Client: The target is a DUF488 family protein from Planctomycetaceae: MYDAGPKDGRYRVLVDRLWPRGISKDDLDADAWLKEVAPSDDLRKWFGHDADKWDEFRRRYRAELPEHEDDCRQLVDRARRQTVELVYAARDDHHNNAVVLAEYLEELECRRRWDEGWIVGGHTTPVKDQLKEAGGLWYMRHRVWTMPDRETWEYAQSLLPGEF

The starting minibinder is: GEISWEESADGSPVVRNANGEEIFRRVKYMSEERKEKLKKLYEEFLEKYKKEYGEEIDIEDDEFYDELEEFFEKKLGQSPFILLNLFMADL

Predicted starting complex, target first:
Amino acid sequence: MYDAGPKDGRYRVLVDRLWPRGISKDDLDADAWLKEVAPSDDLRKWFGHDADKWDEFRRRYRAELPEHEDDCRQLVDRARRQTVELVYAARDDHHNNAVVLAEYLEELECRRRWDEGWIVGGHTTPVKDQLKEAGGLWYMRHRVWTMPDRETWEYAQSLLPGEF
Amino acid sequence: GEISWEESADGSPVVRNANGEEIFRRVKYMSEERKEKLKKLYEEFLEKYKKEYGEEIDIEDDEFYDELEEFFEKKLGQSPFILLNLFMADL
């Protein structure tokens, strides 16, 4: 029995290419159906929910996602205002397309903050918990904190003392 | 001080199963038990990396981070991006 539960102000998106069998539109209550971000038909059929193929499925699906980056960025933009809920039909909660998509979306958000310049460097260790509470993400590759927007970035800068 | 601004999301999507349970959400904090497990993996990685490339690690080298991510992905069976970002922020 499928029970997605109440949306509670979330933006609910079905991210499978096929509509789940036996589930009505009213029961799923999705705000959007973005089948373009789902794995290609060939990849889905090849994977066949075979957990032994998981590592390769992840790599191939991650390679497909950039072709749909505009759709993914729209979800990232929405997530700044409203919790985005990704819904999937697969029975395996740990080896499915929605988990991979969620990881990609988080990477896109970190890149967006970097590209827009909401970067905090310097001696941030004493204030890292405050940065986390303000929505900061550490960007390991660049060894800086990234903040969600200009306001949180300005807050973060105000926490930093002068030169050590 | 206390942050006071309009509600904003942290940019983290949620994945829910058929029972409505959240199965994926980025955590802002990591338990001490999980931190210790990741620390042991990181030390294992460093020993392997140093044996192959030498004792001096160049933190500006993109290959270091490529190999780190690959190592953790194999050990964790999932994308390490968020977990490594959280872990390395504490180092």

Consultant: Every structure and outcome here is computed, and none comes from measurement.

Client: Could Y65N with D66E strengthen binding?

Consultant: No, predicted binding drops. In the binder's second helix, Y65 rests against target M140 and D66 forms a salt bridge with target R141. The mutant has no reliable docked model, and either substitution could be responsible. The starting design remains the reference, our best so far.

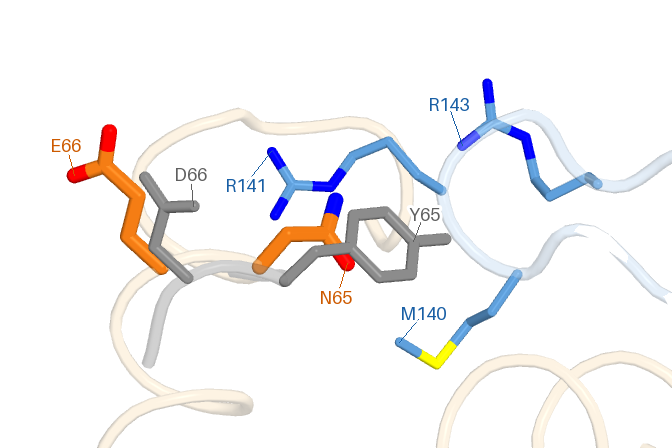
Y65N and D66E near target M140, R141 and R143, with old side chains gray, new ones orange and target residues blue. These views use one predicted model apiece and draw its polar contacts as dashes; the text goes by what most predictions agree on, which may be fewer bonds.

Client: Hypothetically, would D66S alone make binding worse or better?

Consultant: Worse, by prediction. Serine lacks the charge to pair with target R141, and the binder can no longer be placed with confidence. Losing that salt bridge with nothing in exchange may be the cost.

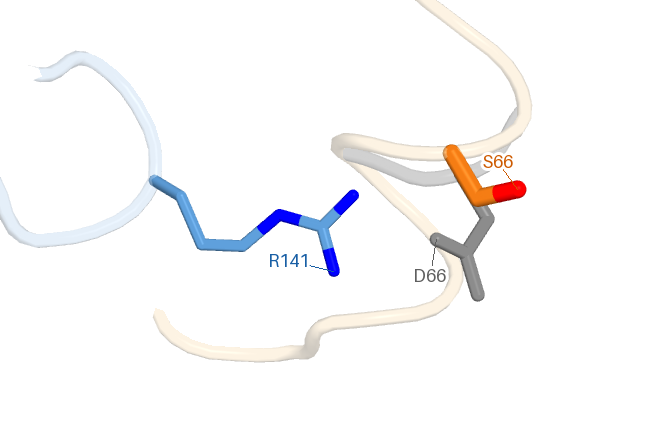
D66S beside target R141.

Client: Does binding get worse or better with R16Y and S79D?

Consultant: Most likely worse, as predicted, with no dependable bound structure. Binder R16, on a strand, loses its salt bridge to target E85. Binder S79, in a loop, lies against target E103, where an aspartate might be repelled. The effects cannot be separated.

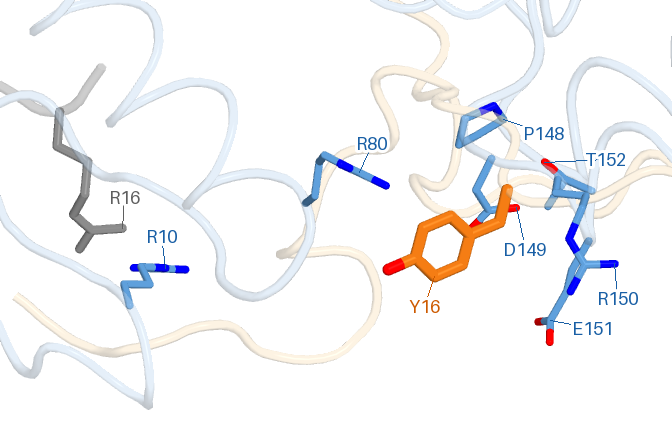
R16Y with target R10, R80 and the stretch from P148 to T152.

Client: Is the mutant with S12D, K28E, Y65W and F81L better, worse or the same as the reference?

Consultant: Worse, as modelled, and its position on the target is uncertain. Binder S12 and K28 only graze the target, but Y65 meets target M140, and F81, in the third helix, lies against target E107, C110 and Y139. Resizing those aromatics could spoil the fit, though no single substitution can be blamed.

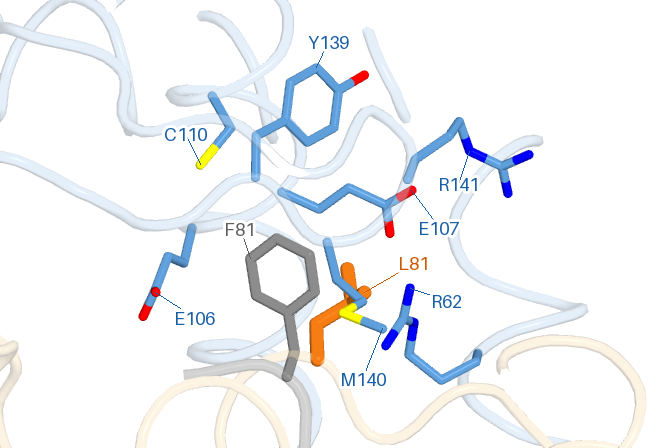
F81L among target E106, E107, C110 and Y139.

Client: Categorise S79P: affinity-enhancing, reducing or neutral.

Consultant: Predicted to be affinity-reducing. Binder S79 touches target E103 just ahead of the binder's third helix. Proline removes the hydroxyl and restricts the backbone, either of which might explain why no convincing complex emerges.

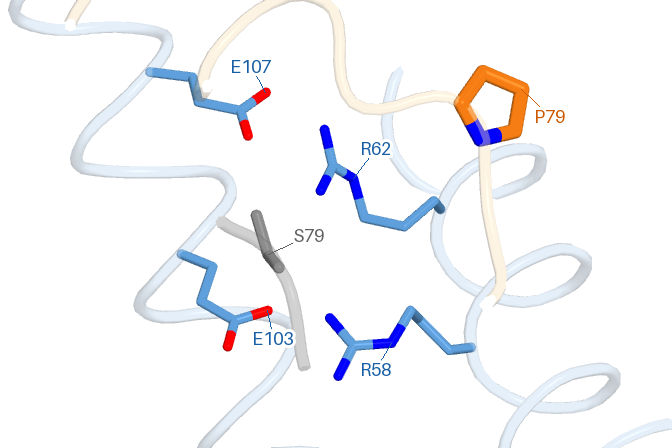
S79P near target R58, R62, E103 and E107.

Client: Could V14N boost binding?

Consultant: No, it is predicted to reduce binding. Binder V14 contacts target T83, and its backbone hydrogen-bonds to target V84 and L86, pairing strand with strand. Asparagine suits a strand less well than valine and may unsettle that pairing, although the mutant's docking is too uncertain to tell.

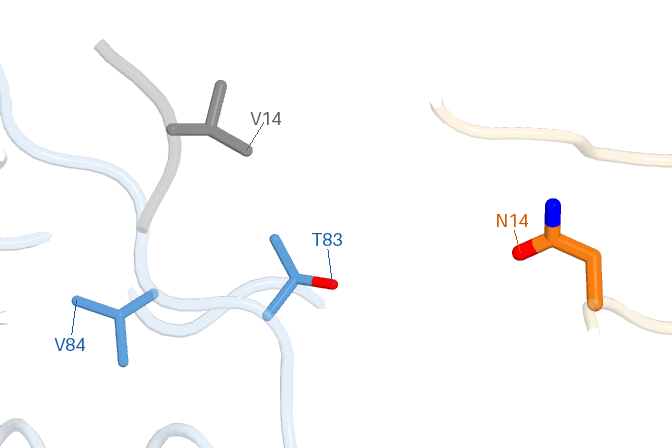
V14N beside target T83 and V84.

Client: Would P13H make the binder worse or better?

Consultant: Worse, according to the prediction. Binder P13 sits on the same strand, against target L105. A polar histidine may be a poor partner for that greasy side chain, but there is no trustworthy complex to inspect.

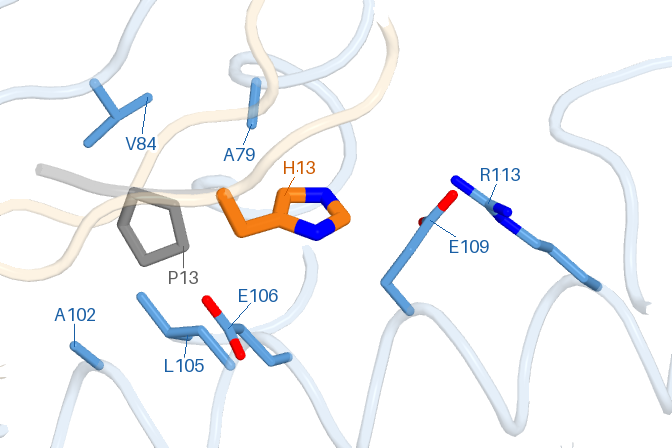
P13H near target A79, V84, L105 and E106.

Client: Which way does binding go with G1F, P13K, R16H and F81H?

Consultant: It is expected to go down, and the bound arrangement is unresolved. Binder G1 has no lasting target contact. The other substitutions put a charge by target L105, remove the salt bridge to target E85 and set a more polar ring by target C110 and Y139. Any of these could hurt.

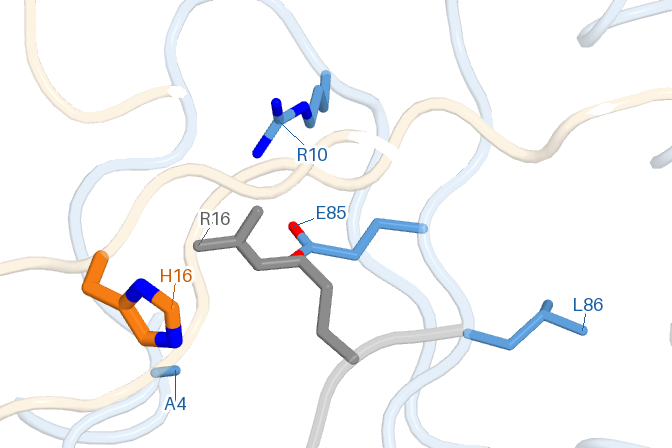
R16H near target A4, R10, E85 and L86.

Client: Is the mutant with A9N, V14I, R26M and L68F better, worse or the same?

Consultant: Predicted to be worse. In the reference, binder A9 brushes the target around R80, V14 sits in the paired strand, R26 lies against target E106 and L137, and L68 meets target M140. With no credible model of the mutant complex, the contacts do not reveal the cause.

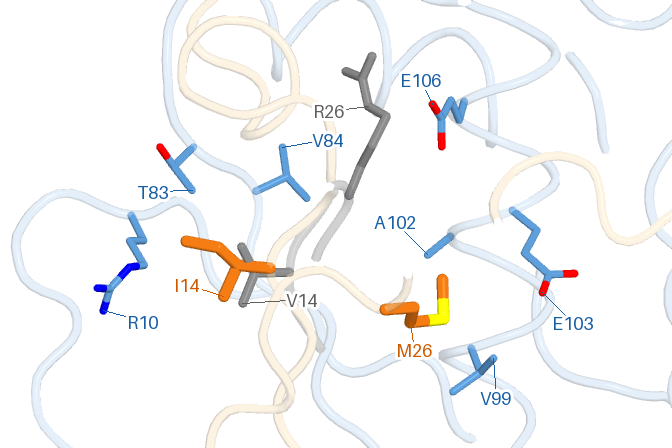
V14I and R26M with target R10, T83, V84, E103 and E106.

Client: How would you categorise G11Y with S79K?

Consultant: As affinity-reducing in the model, with no settled placement. Binder G11 is a loop residue just reaching target A79, and a tyrosine may crowd that spot. Lysine at binder position 79 might seem to suit target E103, yet every mutant so far that replaces this serine loses, though only S79P isolates it.

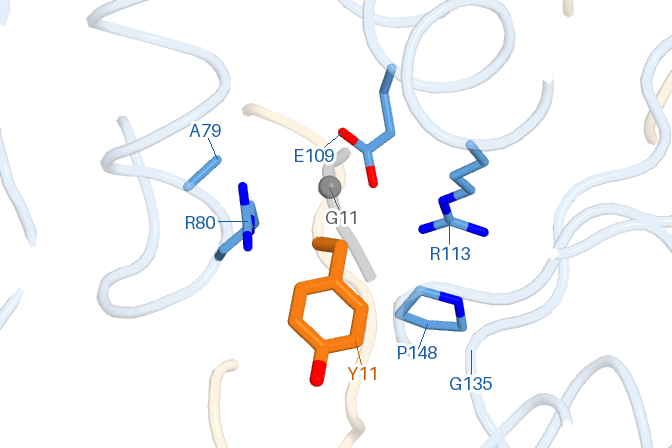
G11Y near target A79, R80, E109 and R113.

Client: Could D62K improve binding?

Consultant: No, it is expected to weaken binding. Binder D62, in the second helix, makes only glancing contact with target R141. Reversing its charge may bring repulsion, though the mutant docks too ambiguously to confirm this.

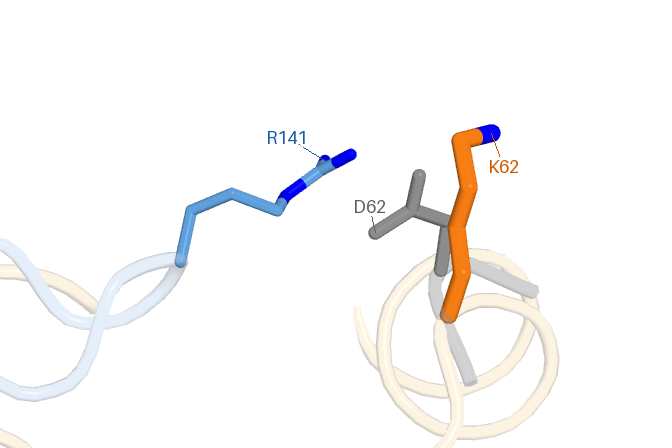
D62K beside target R141.

Client: Would S8Q, V15I, N19K and N85I together be worse or better?

Consultant: Worse is the prediction, without a reliable binding geometry. Binder S8 and N19 have little or no target contact. Binder V15 nestles against target L86, Y88 and A98, while binder N85 hydrogen-bonds to the backbone of target W138 and M140. An isoleucine side chain cannot make those bonds, which is one possible cause. The reference is still the starting design.

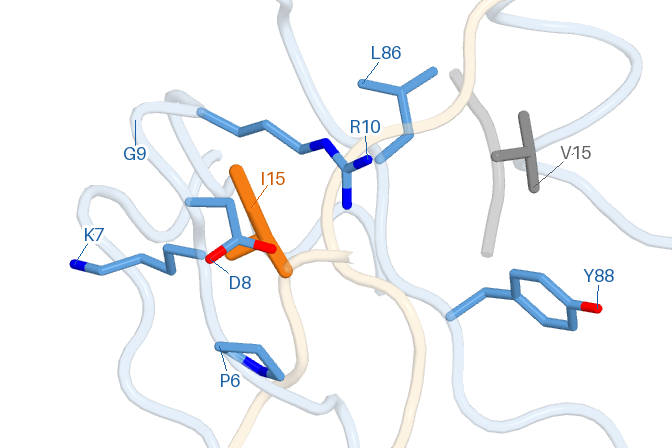
V15I with target R10, L86 and Y88.

Client: Does binding get worse or better with P13F and A18K?

Consultant: Most likely better, by prediction, and this mutant becomes the reference. Where proline reached only target L105, binder F13 contacts target L75, V76, A79, V84, L105 and E106. Binder K18 keeps its backbone hydrogen bond to target D3 and adds contacts with target Y2 and R91. Binder S12 also gains a backbone hydrogen bond to target V84, extending the strand pairing.

A largely hydrophobic pocket plausibly favors phenylalanine, which would fit the losses in the histidine and lysine mutants. Still, F13 and K18 arrive together, so neither earns sole credit.

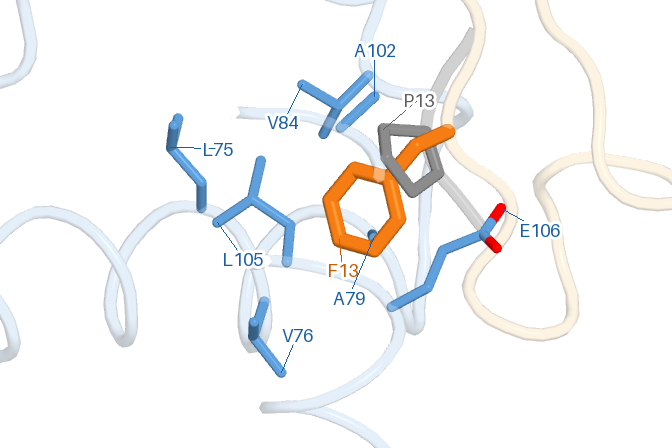
P13F among target L75, V76, A79, V84, L105 and E106.

Client: Is E6L better, worse or the same as this reference?

Consultant: Better, by prediction, so it is carried forward. Neither glutamate nor leucine at this binder loop position holds a steady target contact, so the contacts leave the gain unexplained.

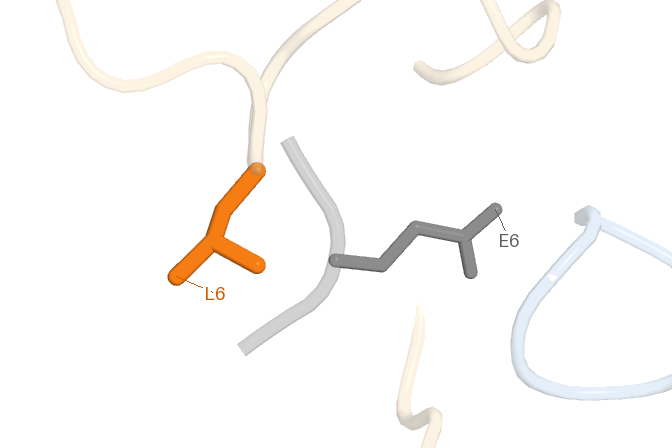
E6L in the binder, with no target residue close enough to draw.

Client: Categorise the combination of W5H, A9P, R16T and G77K.

Consultant: Affinity-enhancing, as computed, and all four enter the reference. Binder T16 trades the salt bridge with target E85 for a hydrogen bond and keeps its backbone bond to target L86. It also removes a positive charge near target R10 and R12. Threonine suits strands, which may distinguish it from the tyrosine and histidine in earlier mutants.

Binder K77 forms a salt bridge with target D55 and a backbone hydrogen bond to target W54, which glycine only skimmed. Binder H5 grazes target E151, and P9 keeps contact with target R80 but loses R81. Elsewhere, binder K28 gains a salt bridge to target E133, while binder G11 loses a backbone bond to target A79. No substitution is isolated as the cause.

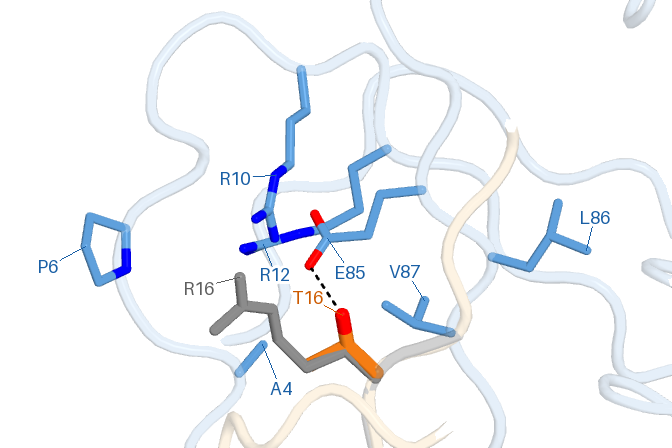
R16T near target R10, R12, E85 and L86.

Client: Could F24L boost binding?

Consultant: No, it is predicted to reduce binding, so F24 stays. That binder loop residue lies across target A102, E103 and E106, whereas leucine touches V99 instead. Binder R26 also loses contact with target L137. The broad ring probably covers this helix surface better.

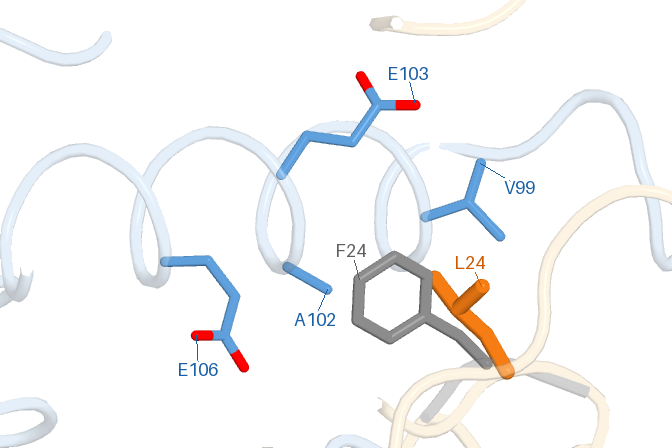
F24L near target V99, A102, E103 and E106.

Client: Would D66W make binding worse or better?

Consultant: Better, as predicted, and it is kept. Binder position 66 gives up the salt bridge to target R141, and tryptophan settles against target R58, R59 and R62. Binder E60 and E63 gain salt bridges to target R143 and R59, respectively, although a few contacts elsewhere lapse. An indole can lie along arginine side chains and attract their charge, which may repay the lost bridge in a way serine could not.

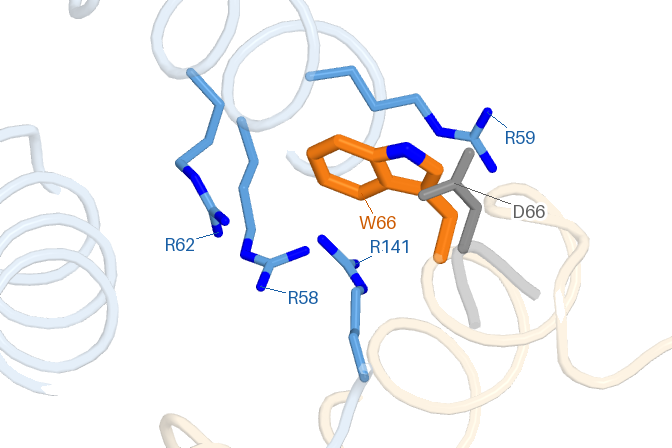
D66W with target R58, R59, R62 and R141.

Client: Which design is best overall?

Consultant: The one carrying W5H, E6L, A9P, P13F, R16T, A18K, D66W and G77K. It is predicted to be far better than the start, with a confidently modelled interface.

Its sequence is: GEISHLESPDGSFVVTNKNGEEIFRRVKYMSEERKEKLKKLYEEFLEKYKKEYGEEIDIEDDEFYWELEEFFEKKLKQSPFILLNLFMADL

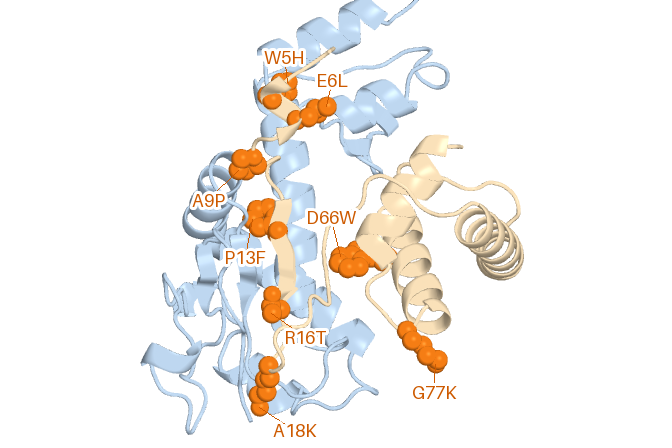
The whole final complex, with the target pale blue, the binder pale orange and side chains that differ from the start as orange spheres.

Client: What does this target want from a binder?

Consultant: The predictions favor a binder strand, positions 12 to 16, paired with target V84 to L86. Its side chains are a large hydrophobic ring at 13 for the pocket around target L75, V76 and L105, valines at 14 and 15, and threonine at 16 beside target E85. Support for F13 and T16 comes from combined substitutions.

They also favor aromatics at binder position 24, over target A102, E103 and E106, and at 66, against target R58, R59 and R62. The best model adds binder Y65 and M88 against target M140, F81 on the target's acidic helix, and salt bridges from binder E60, E63 and E69 to target arginines.

On the binder, the predictions argue against histidine at 13, asparagine at 14, leucine at 24, lysine at 62, serine at 66 and proline at 79. Each loses on its own, while the other losing substitutions appear only in combinations and remain harder to judge.